# Mutating a nanobody against a tRNA methyltransferase

The target is tRNA1Val (Adenine37-N6)-methyltransferase from Hydrotalea.

Target sequence: MKVCTDACLFGAILANYLQKQKLNSLADIGTGTGLLSLMVAQKNKCLIDAYEIDENAALQAEQNFNRSPWHAQLRLIKGNIKTLHINKSYDWIICNPPFYENSLKSNNQHKNIAMHSQELLLEDVLNICNKCLNEQGKFAVLLPYFRSTAFISMAHQKKFFLEYKMDVKPSPKHHFFRAICIFSKQPTPLLADDTLTIREVNNNYTLPFTELLKDYYLFL

Starting nanobody, numbered sequentially rather than by an antibody scheme: EVQLLESGGGLVQPGGSLRLSCAASGRTSSISAMGWFRQAPGKGREFVATIRVKRDITYYGDSVKGRFTISRDNSKNTAYLQMNSLRAEDTAVYYCAAALFSFLPDRRPEDFTYWGQGTQVTVSS

A model of the two together, with the target as the first chain:
């Protein structure tokens, strides 16, 4: 479950943020086993199309959707979203793009080369959003913190405007490691930003973290 | 475990000015925004103003825009509400509130986790 902490945090923020939004349709790009889609559906009535290229993950996500109380809101779409013909516009797009957080320092260049042909790149997310969001549409992304400034600049060049940002660190003694960003197709200044620390020095979860996750019955 | 203590309320004539203060204590590093709400008798809590801790971004209710100014002292964990050009309809109990997140727009009482006990402001001739 250690891989799920930042994904669970992202899902909880999205589920709460979306309650204040008008939306009927949402796409979850690279849904994996469906975690973000399930968390959003728990608090929001929107219809969710969850896209996943990996066959095993897609099968697991579909099983998870069918077993959930929200199955009527959730649809799995198996395939490569970069090549699928998508003729619909979404009110929202969410994405936790895959990245490899391996500790092997000597392999960073090799991983970049090996991933080039099949990976969903951050630039691909922007191209998909440009094609698939309606004019009032918004999208949210979970990013490595190191990549966030460059991605925000790239998004602005493509006329996506940062509306909200949350910078996340594991504890007070750590550097920021994740950023959650929400963008609008309509021009907007940055309307709010937050910082969140997951754990206190004593290794207990912080109050903001537990408040966000309390309804999801995790380790609270 | 954040405690909020308001001060600065009182009686003032129409057209006058008053400055409210809200001192936060306890686990204040968890606060992302501070704000003010008010409640007249028989009414719900009305949004007055908010300020985000990180960037000092402010928002105001329509009825006070241009007359009230929210500000913050970074070193004291204190928010201030400068109220100018006061009117009889500004009479209310003013509550300080603190939020753990600055989700947009946070103009509803349910978006705030901590509340002060309130301070009375009375505007009368």
């Amino acid at each position: 479950m250690k891989v799920c902490t930042d994904a669970c945090l992202f899902g909880a923020i999205l589920a709460n943020y979306l309650q204040k939004q008008k939306l009927n349709s949402l796409a979850d790009i690279g849904t994996g086993t469906g975690l973000l889609s399930l968390m959003v559906a728990q608090k929001n009535k929107c219809l969710i199309d969850a896209y996943e290229i990996d066959e095993n993950a897609a099968l697991q996500a579909e099983q998870n959707f069918n077993r959930s109380p929200w199955h009527a809101q959730l649809r799995l779409i198996k395939g490569n979203i970069k090549t699928l013909h998508i003729n619909k516009s979404y009110d929202w797009i969410i994405c936790n793009p895959p990245f490899y957080e391996n500790s092997l320092k000597s392999n960073n260049q090799h991983k970049n080369i090996a991933m080039h042909s099949q990976e969903l790149l951050l630039e691909d997310v922007l191209n998909i959003c440009n094609k698939c969001l309606n004019e009032q549409g918004k999208f949210a992304v979970l990013l490595p913190y190191f990549r966030s400034t460059a991605f925000i600049s790239m998004a602005h060049q493509k006329k996506f405007f940062l509306e909200y940002k949350m910078d996340v660190k594991p504890s007070p003694k750590h550097h920021f490691f994740r950023a959650i960003c929400i963008f609008s197709k309509q021009p907007t200044p940055l309307l709010a930003d937050d910082t969140l620390t997951i754990r206190e020095v004593n290794n207990n979860y912080t109050l903001p973290f537990t408040e966000l996750l309390k309804d999801y019955y995790l380790f609270l | 475990e954040v405690q909020l203590l308001e001060s600065g309320g009182g009686l003032v004539q129409p057209g006058g000015s008053l400055r409210l203060s809200c001192a936060a204590s306890g686990r204040t590093s968890s606060i992302s925004a501070m704000g003010w709400f008010r409640q007249a008798p028989g009414k719900g809590r009305e949004f007055v103003a908010t300020i985000r801790v990180k960037r000092d971004i402010t928002y105001y209710g329509d009825s006070v825009k241009g007359r009230f100014t929210i500000s913050r002292d970074n070193s004291k964990n204190t928010a201030y509400l400068q109220m100018n050009s006061l009117r009889a309809e500004d009479t209310a109990v003013y509550y300080c509130a603190a939020a753990l997140f600055s989700f947009l727009p946070d103009r509803r009482p349910e978006d705030f986790t901590y509340w002060g006990q309130g301070t009375q402001v009375t505007v009368s001739s």

All structures here are computed, so every effect on binding is a prediction and not a measurement.

1. Phe101→Arg + Pro105→Gln, both in the binder's CDR3, gives a large predicted loss. In the parent sequence, Phe101 rests against the target's Met166, Leu196, Pro208 and Leu212, while Pro105 only grazes target Lys20. The mutant cannot be placed reliably, so its contacts are unknown, but a charged arginine is plausibly a poor match for that greasy patch.

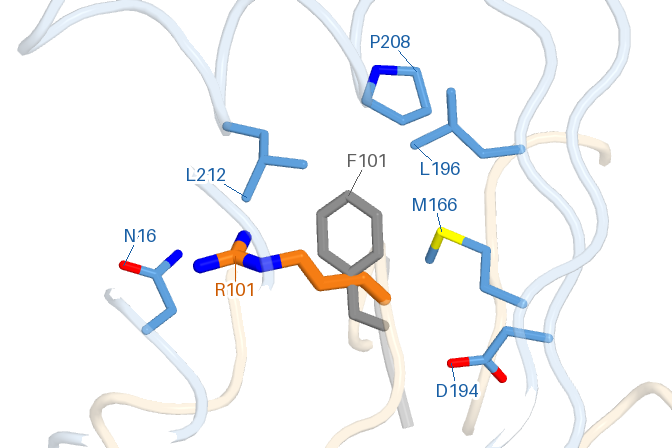
Phe101→Arg, with the old side chain in gray, the new one in orange and target residues, including Met166, Leu196, Pro208 and Leu212, in blue. In every panel, a dashed line is a polar contact in that particular model; only those that persist from model to model count as bonds in the text.

2. Phe103→Leu + Leu104→Gly + Phe112→Tyr, all in CDR3, is predicted to be roughly neutral. Leu103 keeps the contact with target Tyr164, trades Ile13 and Tyr17 for Asn16, and hydrogen-bonds through its backbone to Lys20. Gly104 gives up the packing on target Leu191 and Ala192, and position 112 makes no lasting contact either way. The changes may roughly cancel, and the parent sequence stays.

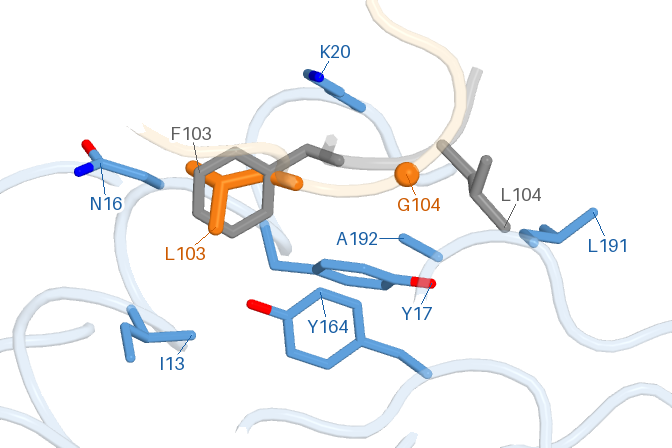
Phe103→Leu and Leu104→Gly near target Ile13, Asn16, Tyr17, Lys20, Tyr164, Leu191 and Ala192.

3. With Arg27→Phe in CDR1 + Arg52→Ser in CDR2, predicted binding is greatly improved. Arg27 loses its salt bridge to target Glu200, Arg52 had only brushed Leu191 and Ala192, and neither replacement holds a steady contact. Binder Lys54 gains a hydrogen bond to target Thr195, but the contacts do not explain so large a gain. Both mutations enter the parent sequence.

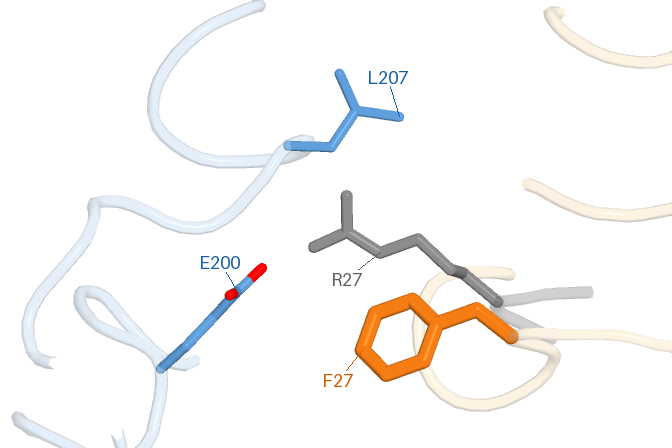
Arg27→Phe with target Glu200 and Leu207.

4. Ser32→Lys in CDR1 + Ser52→Gln + Lys54→Arg in CDR2 lowers predicted affinity. Lys32 hydrogen-bonds to target Thr195, Gln52 to the backbone of Leu191 and Asp193, and Arg54 keeps the salt bridges to Asp167 and Asp193. Meanwhile, binder Phe101 loses target Met166 and Asp194, and Ser102 loses its bond to the Asp193 backbone. The new polar contacts may come at the expense of CDR3's fit.

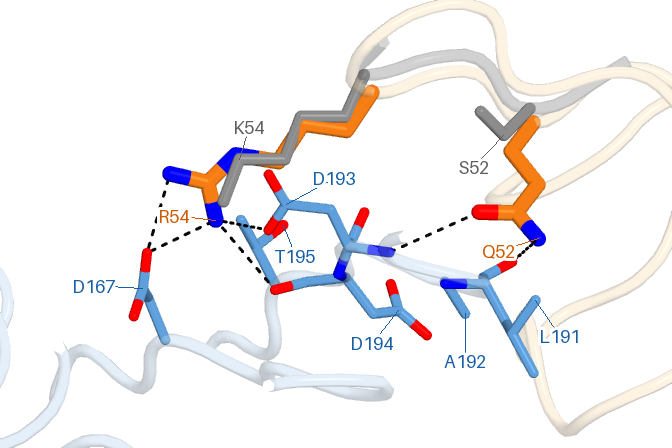
Lys54→Arg and Ser52→Gln beside target Asp167 and the stretch from Leu191 to Thr195.

5. The modelled interaction gets weaker with Lys54→Arg + Phe103→Leu. Arg54 preserves the salt bridges and swaps a hydrogen bond to target Thr195 for one to the Asp194 backbone. Leu103 picks up target Asn16 and Lys20 but lets go of Tyr17, and binder Phe101 slips off Asp194. These modest shifts do not reveal which mutation is responsible.

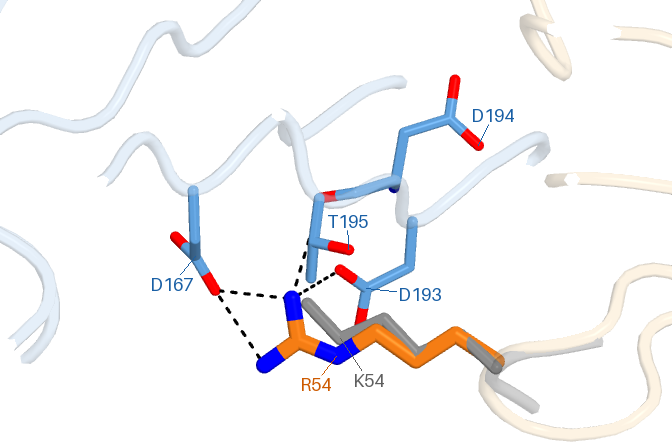
Lys54→Arg with target Asp167, Asp193, Asp194 and Thr195.

6. Arg55→Ile in CDR2 + Leu100→Arg + Ser102→Thr in CDR3 is predicted to be strongly deleterious. The binder adopts a different pose. Position 55 loses its salt bridge to target Asp193 and lands by Asn16, Arg100 abandons the leucine's packing on Leu207, Pro208 and Glu211, and Thr102 retains only a hydrogen bond to Asp194. Removing a charged anchor and a hydrophobic one together probably unseats the binder.

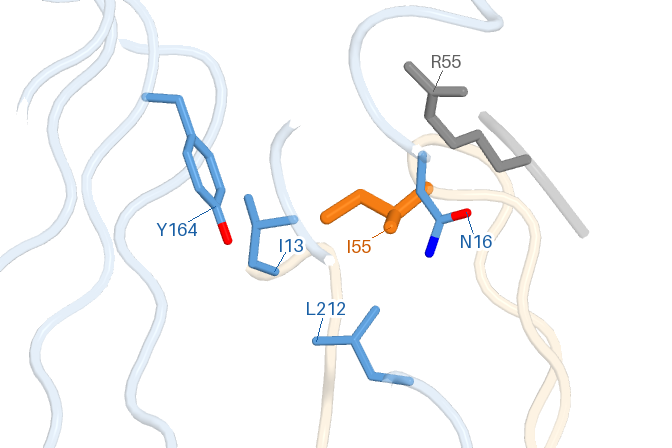
Arg55→Ile, with the old binder laid onto the new pose, and target Ile13, Asn16, Tyr164 and Leu212.

7. Ser30→Gly in CDR1 + Arg55→Asp sharply reduces predicted binding. Arg55 had packed on target Leu190 and paired with Asp193, whereas the aspartate puts one negative charge beside another. That repulsion is the likeliest cause, although Gly30 also loses most of the serine's contact with target Pro208.

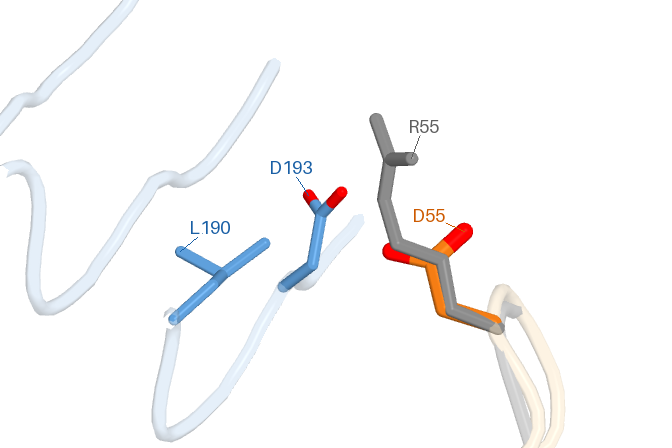
Arg55→Asp next to target Leu190 and Asp193.

8. For Val53→Phe + Ile57→Thr in CDR2 + Ser102→Gln, predicted affinity is much lower. Position 53 stays clear of the target, and Gln102 keeps hydrogen bonds to target Asp193 and Asp194. The clearest change is at binder position 57, where isoleucine had covered target Leu190, Leu191 and Ala192. The smaller, more polar threonine does not, which may account for much of the loss.

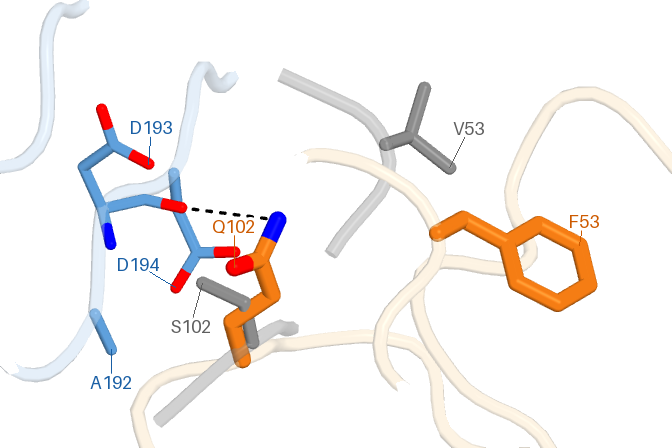
Ser102→Gln and Val53→Phe, with target Ala192, Asp193 and Asp194.

9. Lys54→His + Arg55→Tyr + Asp106→Trp makes the modelled interaction far weaker, and no dependable pose emerges. In the parent sequence, Lys54 pairs with target Asp167 and Asp193, Arg55 pairs with Asp193, and CDR3's Asp106 merely skims Lys20. Histidine is mostly uncharged and tyrosine is neutral, so the target's acidic patch probably goes without partners.

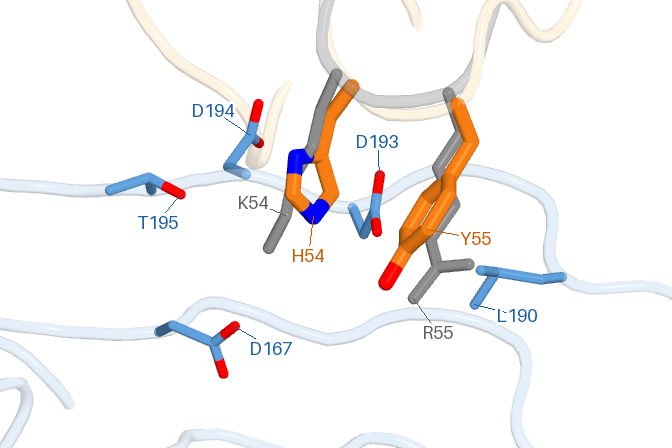
Lys54→His and Arg55→Tyr, with the variant laid onto the earlier design's pose, near target Asp167, Leu190 and Asp193.

10. A large predicted loss follows Ser102→Pro + Asp106→Leu. This mutant also lacks a trustworthy pose. Ser102 had hydrogen-bonded to target Asp193 and Asp194, reaching the latter partly through its own backbone. Proline has no backbone NH and restricts the loop's shape, making it a likelier culprit than the change at the lightly engaged position 106.

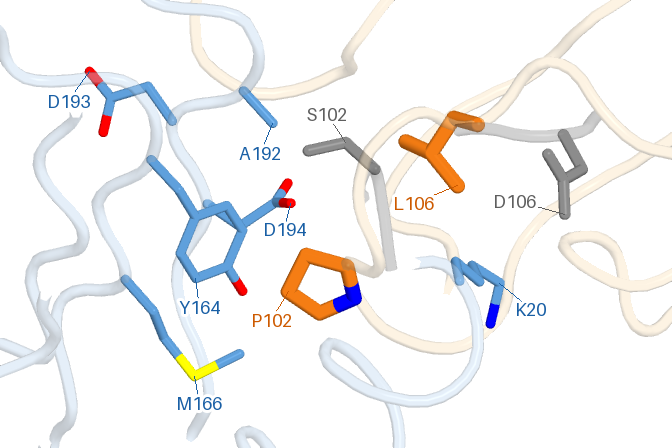
Ser102→Pro and Asp106→Leu, with target residues including Lys20, Asp193 and Asp194.

11. Phe101→Asn + Ser102→Val leaves predicted binding greatly reduced. Of the phenylalanine's broad footprint on the target, Asn101 keeps only Leu212, and the neighboring binder Phe103 loses Tyr17 and Tyr164. Val102 still hydrogen-bonds through its backbone, to target Tyr164 and Asp194. As in trial 1, the result suggests that position 101 needs a large hydrophobic side chain.

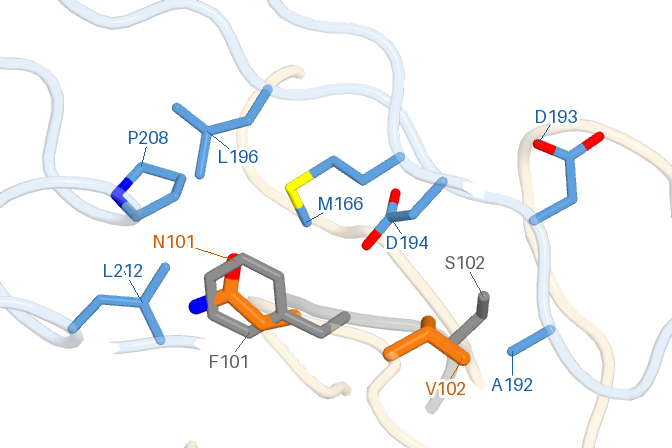
Phe101→Asn and Ser102→Val among target Met166, Asp194, Leu196, Pro208 and Leu212.

12. Lys54→Arg + Ser102→Val + Leu104→Gly is predicted to be beneficial. Arg54 lies along target Asp167, Asp193, Asp194 and Thr195 with the salt bridges intact. Val102 gives up the serine's side-chain hydrogen bonding but packs on target Ala192 and Asp194, keeping the backbone bond to Asp194. Leu104 had no steady contact left to lose. Each mutation has already appeared in a neutral or losing trial, so the benefit seems to depend on context. All three join the parent sequence.

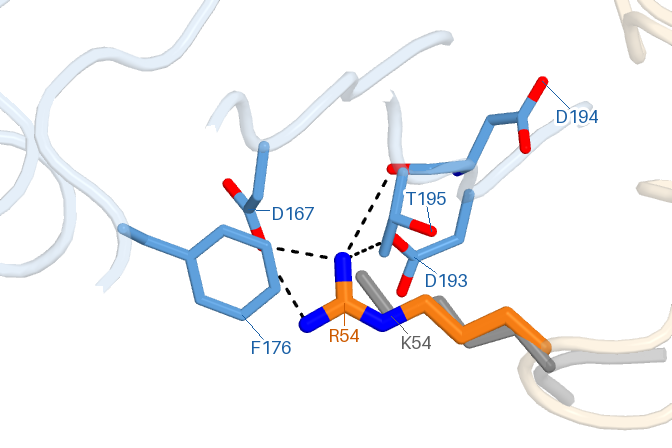
Lys54→Arg with target Asp167, Phe176, Asp193, Asp194 and Thr195.

13. Predicted affinity falls steeply with Ser52→Arg + Arg54→Lys + Ile57→Thr. Arg52 gains a hydrogen bond to the backbone of target Leu191, but Lys54 holds only Asp193, Thr57 leaves Leu191 and Ala192, and binder Val102 comes away from Asp194. The grip along this target strand appears to loosen, and threonine at 57 again accompanies a large loss.

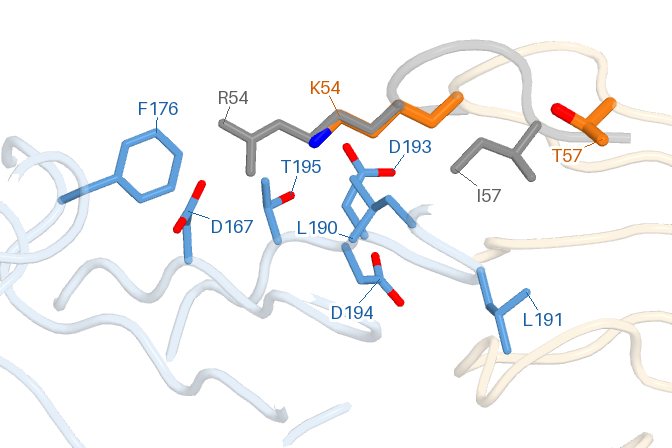
Arg54→Lys and Ile57→Thr near target Asp167, Leu190, Leu191 and Asp193.

14. Phe27→Arg + Met34→Thr, both in CDR1, leaves predicted binding essentially unchanged. Arg27 restores the salt bridge to target Glu200 and touches Leu207, while position 34 stays off the interface. That salt bridge seems to be worth little, which hints that the gain in trial 3 owed more to Arg52→Ser, though no variant isolates it. The parent sequence keeps Phe27 and Met34.

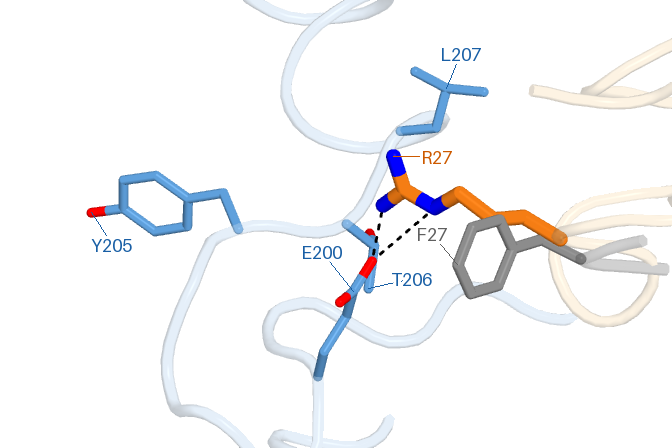
Phe27→Arg beside target Glu200, Tyr205, Thr206 and Leu207.

15. Ile57→Phe + Phe103→Leu + Gly104→Gln produces a predicted loss. Phe57 spreads over the target from Leu190 to Asp193, but Leu103 loses Tyr17 and Tyr164, and Gln104 only glances off Tyr17 and Lys20. Binder Val102 also stops packing on target Ala192. The extra bulk at 57 or 104 may nudge CDR3 out of place.

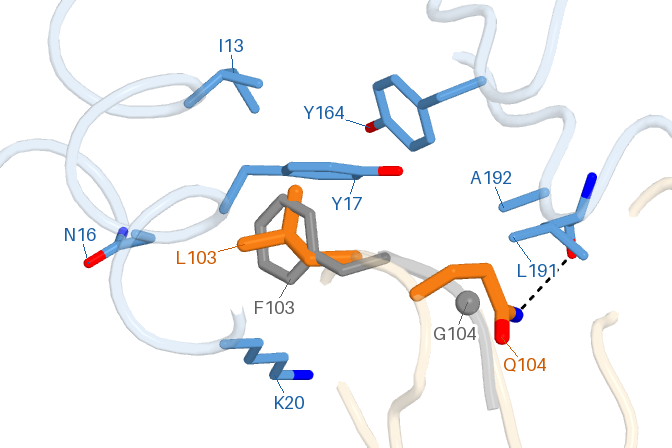
Phe103→Leu and Gly104→Gln with target Ile13, Asn16, Tyr17, Lys20 and Tyr164.

16. With Phe103→Leu + Pro105→Leu + Arg107→Thr, all in CDR3, the modelled interaction gets stronger. This time Leu103 keeps all of the phenylalanine's target partners: Ile13, Asn16, Tyr17 and Tyr164. Backbone hydrogen bonds form from Leu105 to target Lys20 and from Val102 to Tyr164, while position 107 makes no steady contact before or after. Replacing the proline may let the loop settle, though its effect is not isolated. All three mutations are kept.

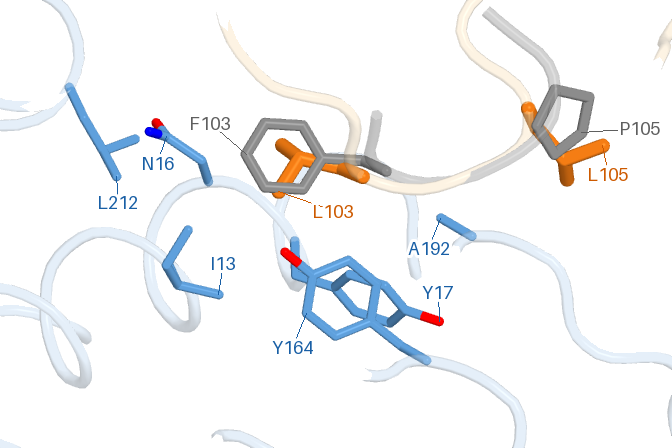
Phe103→Leu and Pro105→Leu, with target Ile13, Asn16, Tyr17, Tyr164, Ala192 and Leu212.

The best design is the product of trial 16, with a confidently modelled interface and much higher predicted affinity than the start. It carries Arg27→Phe + Arg52→Ser + Lys54→Arg + Ser102→Val + Phe103→Leu + Leu104→Gly + Pro105→Leu + Arg107→Thr.

Final sequence: EVQLLESGGGLVQPGGSLRLSCAASGFTSSISAMGWFRQAPGKGREFVATISVRRDITYYGDSVKGRFTISRDNSKNTAYLQMNSLRAEDTAVYYCAAALFVLGLDTRPEDFTYWGQGTQVTVSS

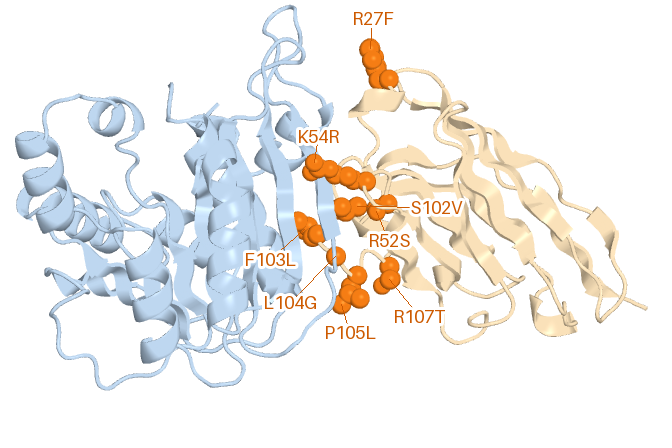
The whole final complex, with the target in pale blue, the binder in pale orange and side chains that differ from the start as orange spheres.

Against this target, the predictions favor positive charge at binder positions 54 and 55, facing the target's acidic Asp167 and Asp193. They favor hydrophobic side chains nearby: Ile57 by target Ala192, Leu100 on Leu207 and Pro208, and Phe101 on Leu212. Binder position 103 takes phenylalanine or, in the right loop context, leucine, against target Ile13, Asn16, Tyr17 and Tyr164. Position 102 suits serine or valine, with a backbone able to hydrogen-bond to target Asp194, and the best design has small residues at 52 and 104.

Since the mutations came in groups, the warnings are inferences. The predictions disfavor acidic or neutral replacements for the basic pair, polar or charged residues at 57, 100 and 101, and proline at 102. They also give little reason to chase an extra salt bridge or hydrogen bond if it disturbs the fit of CDR3.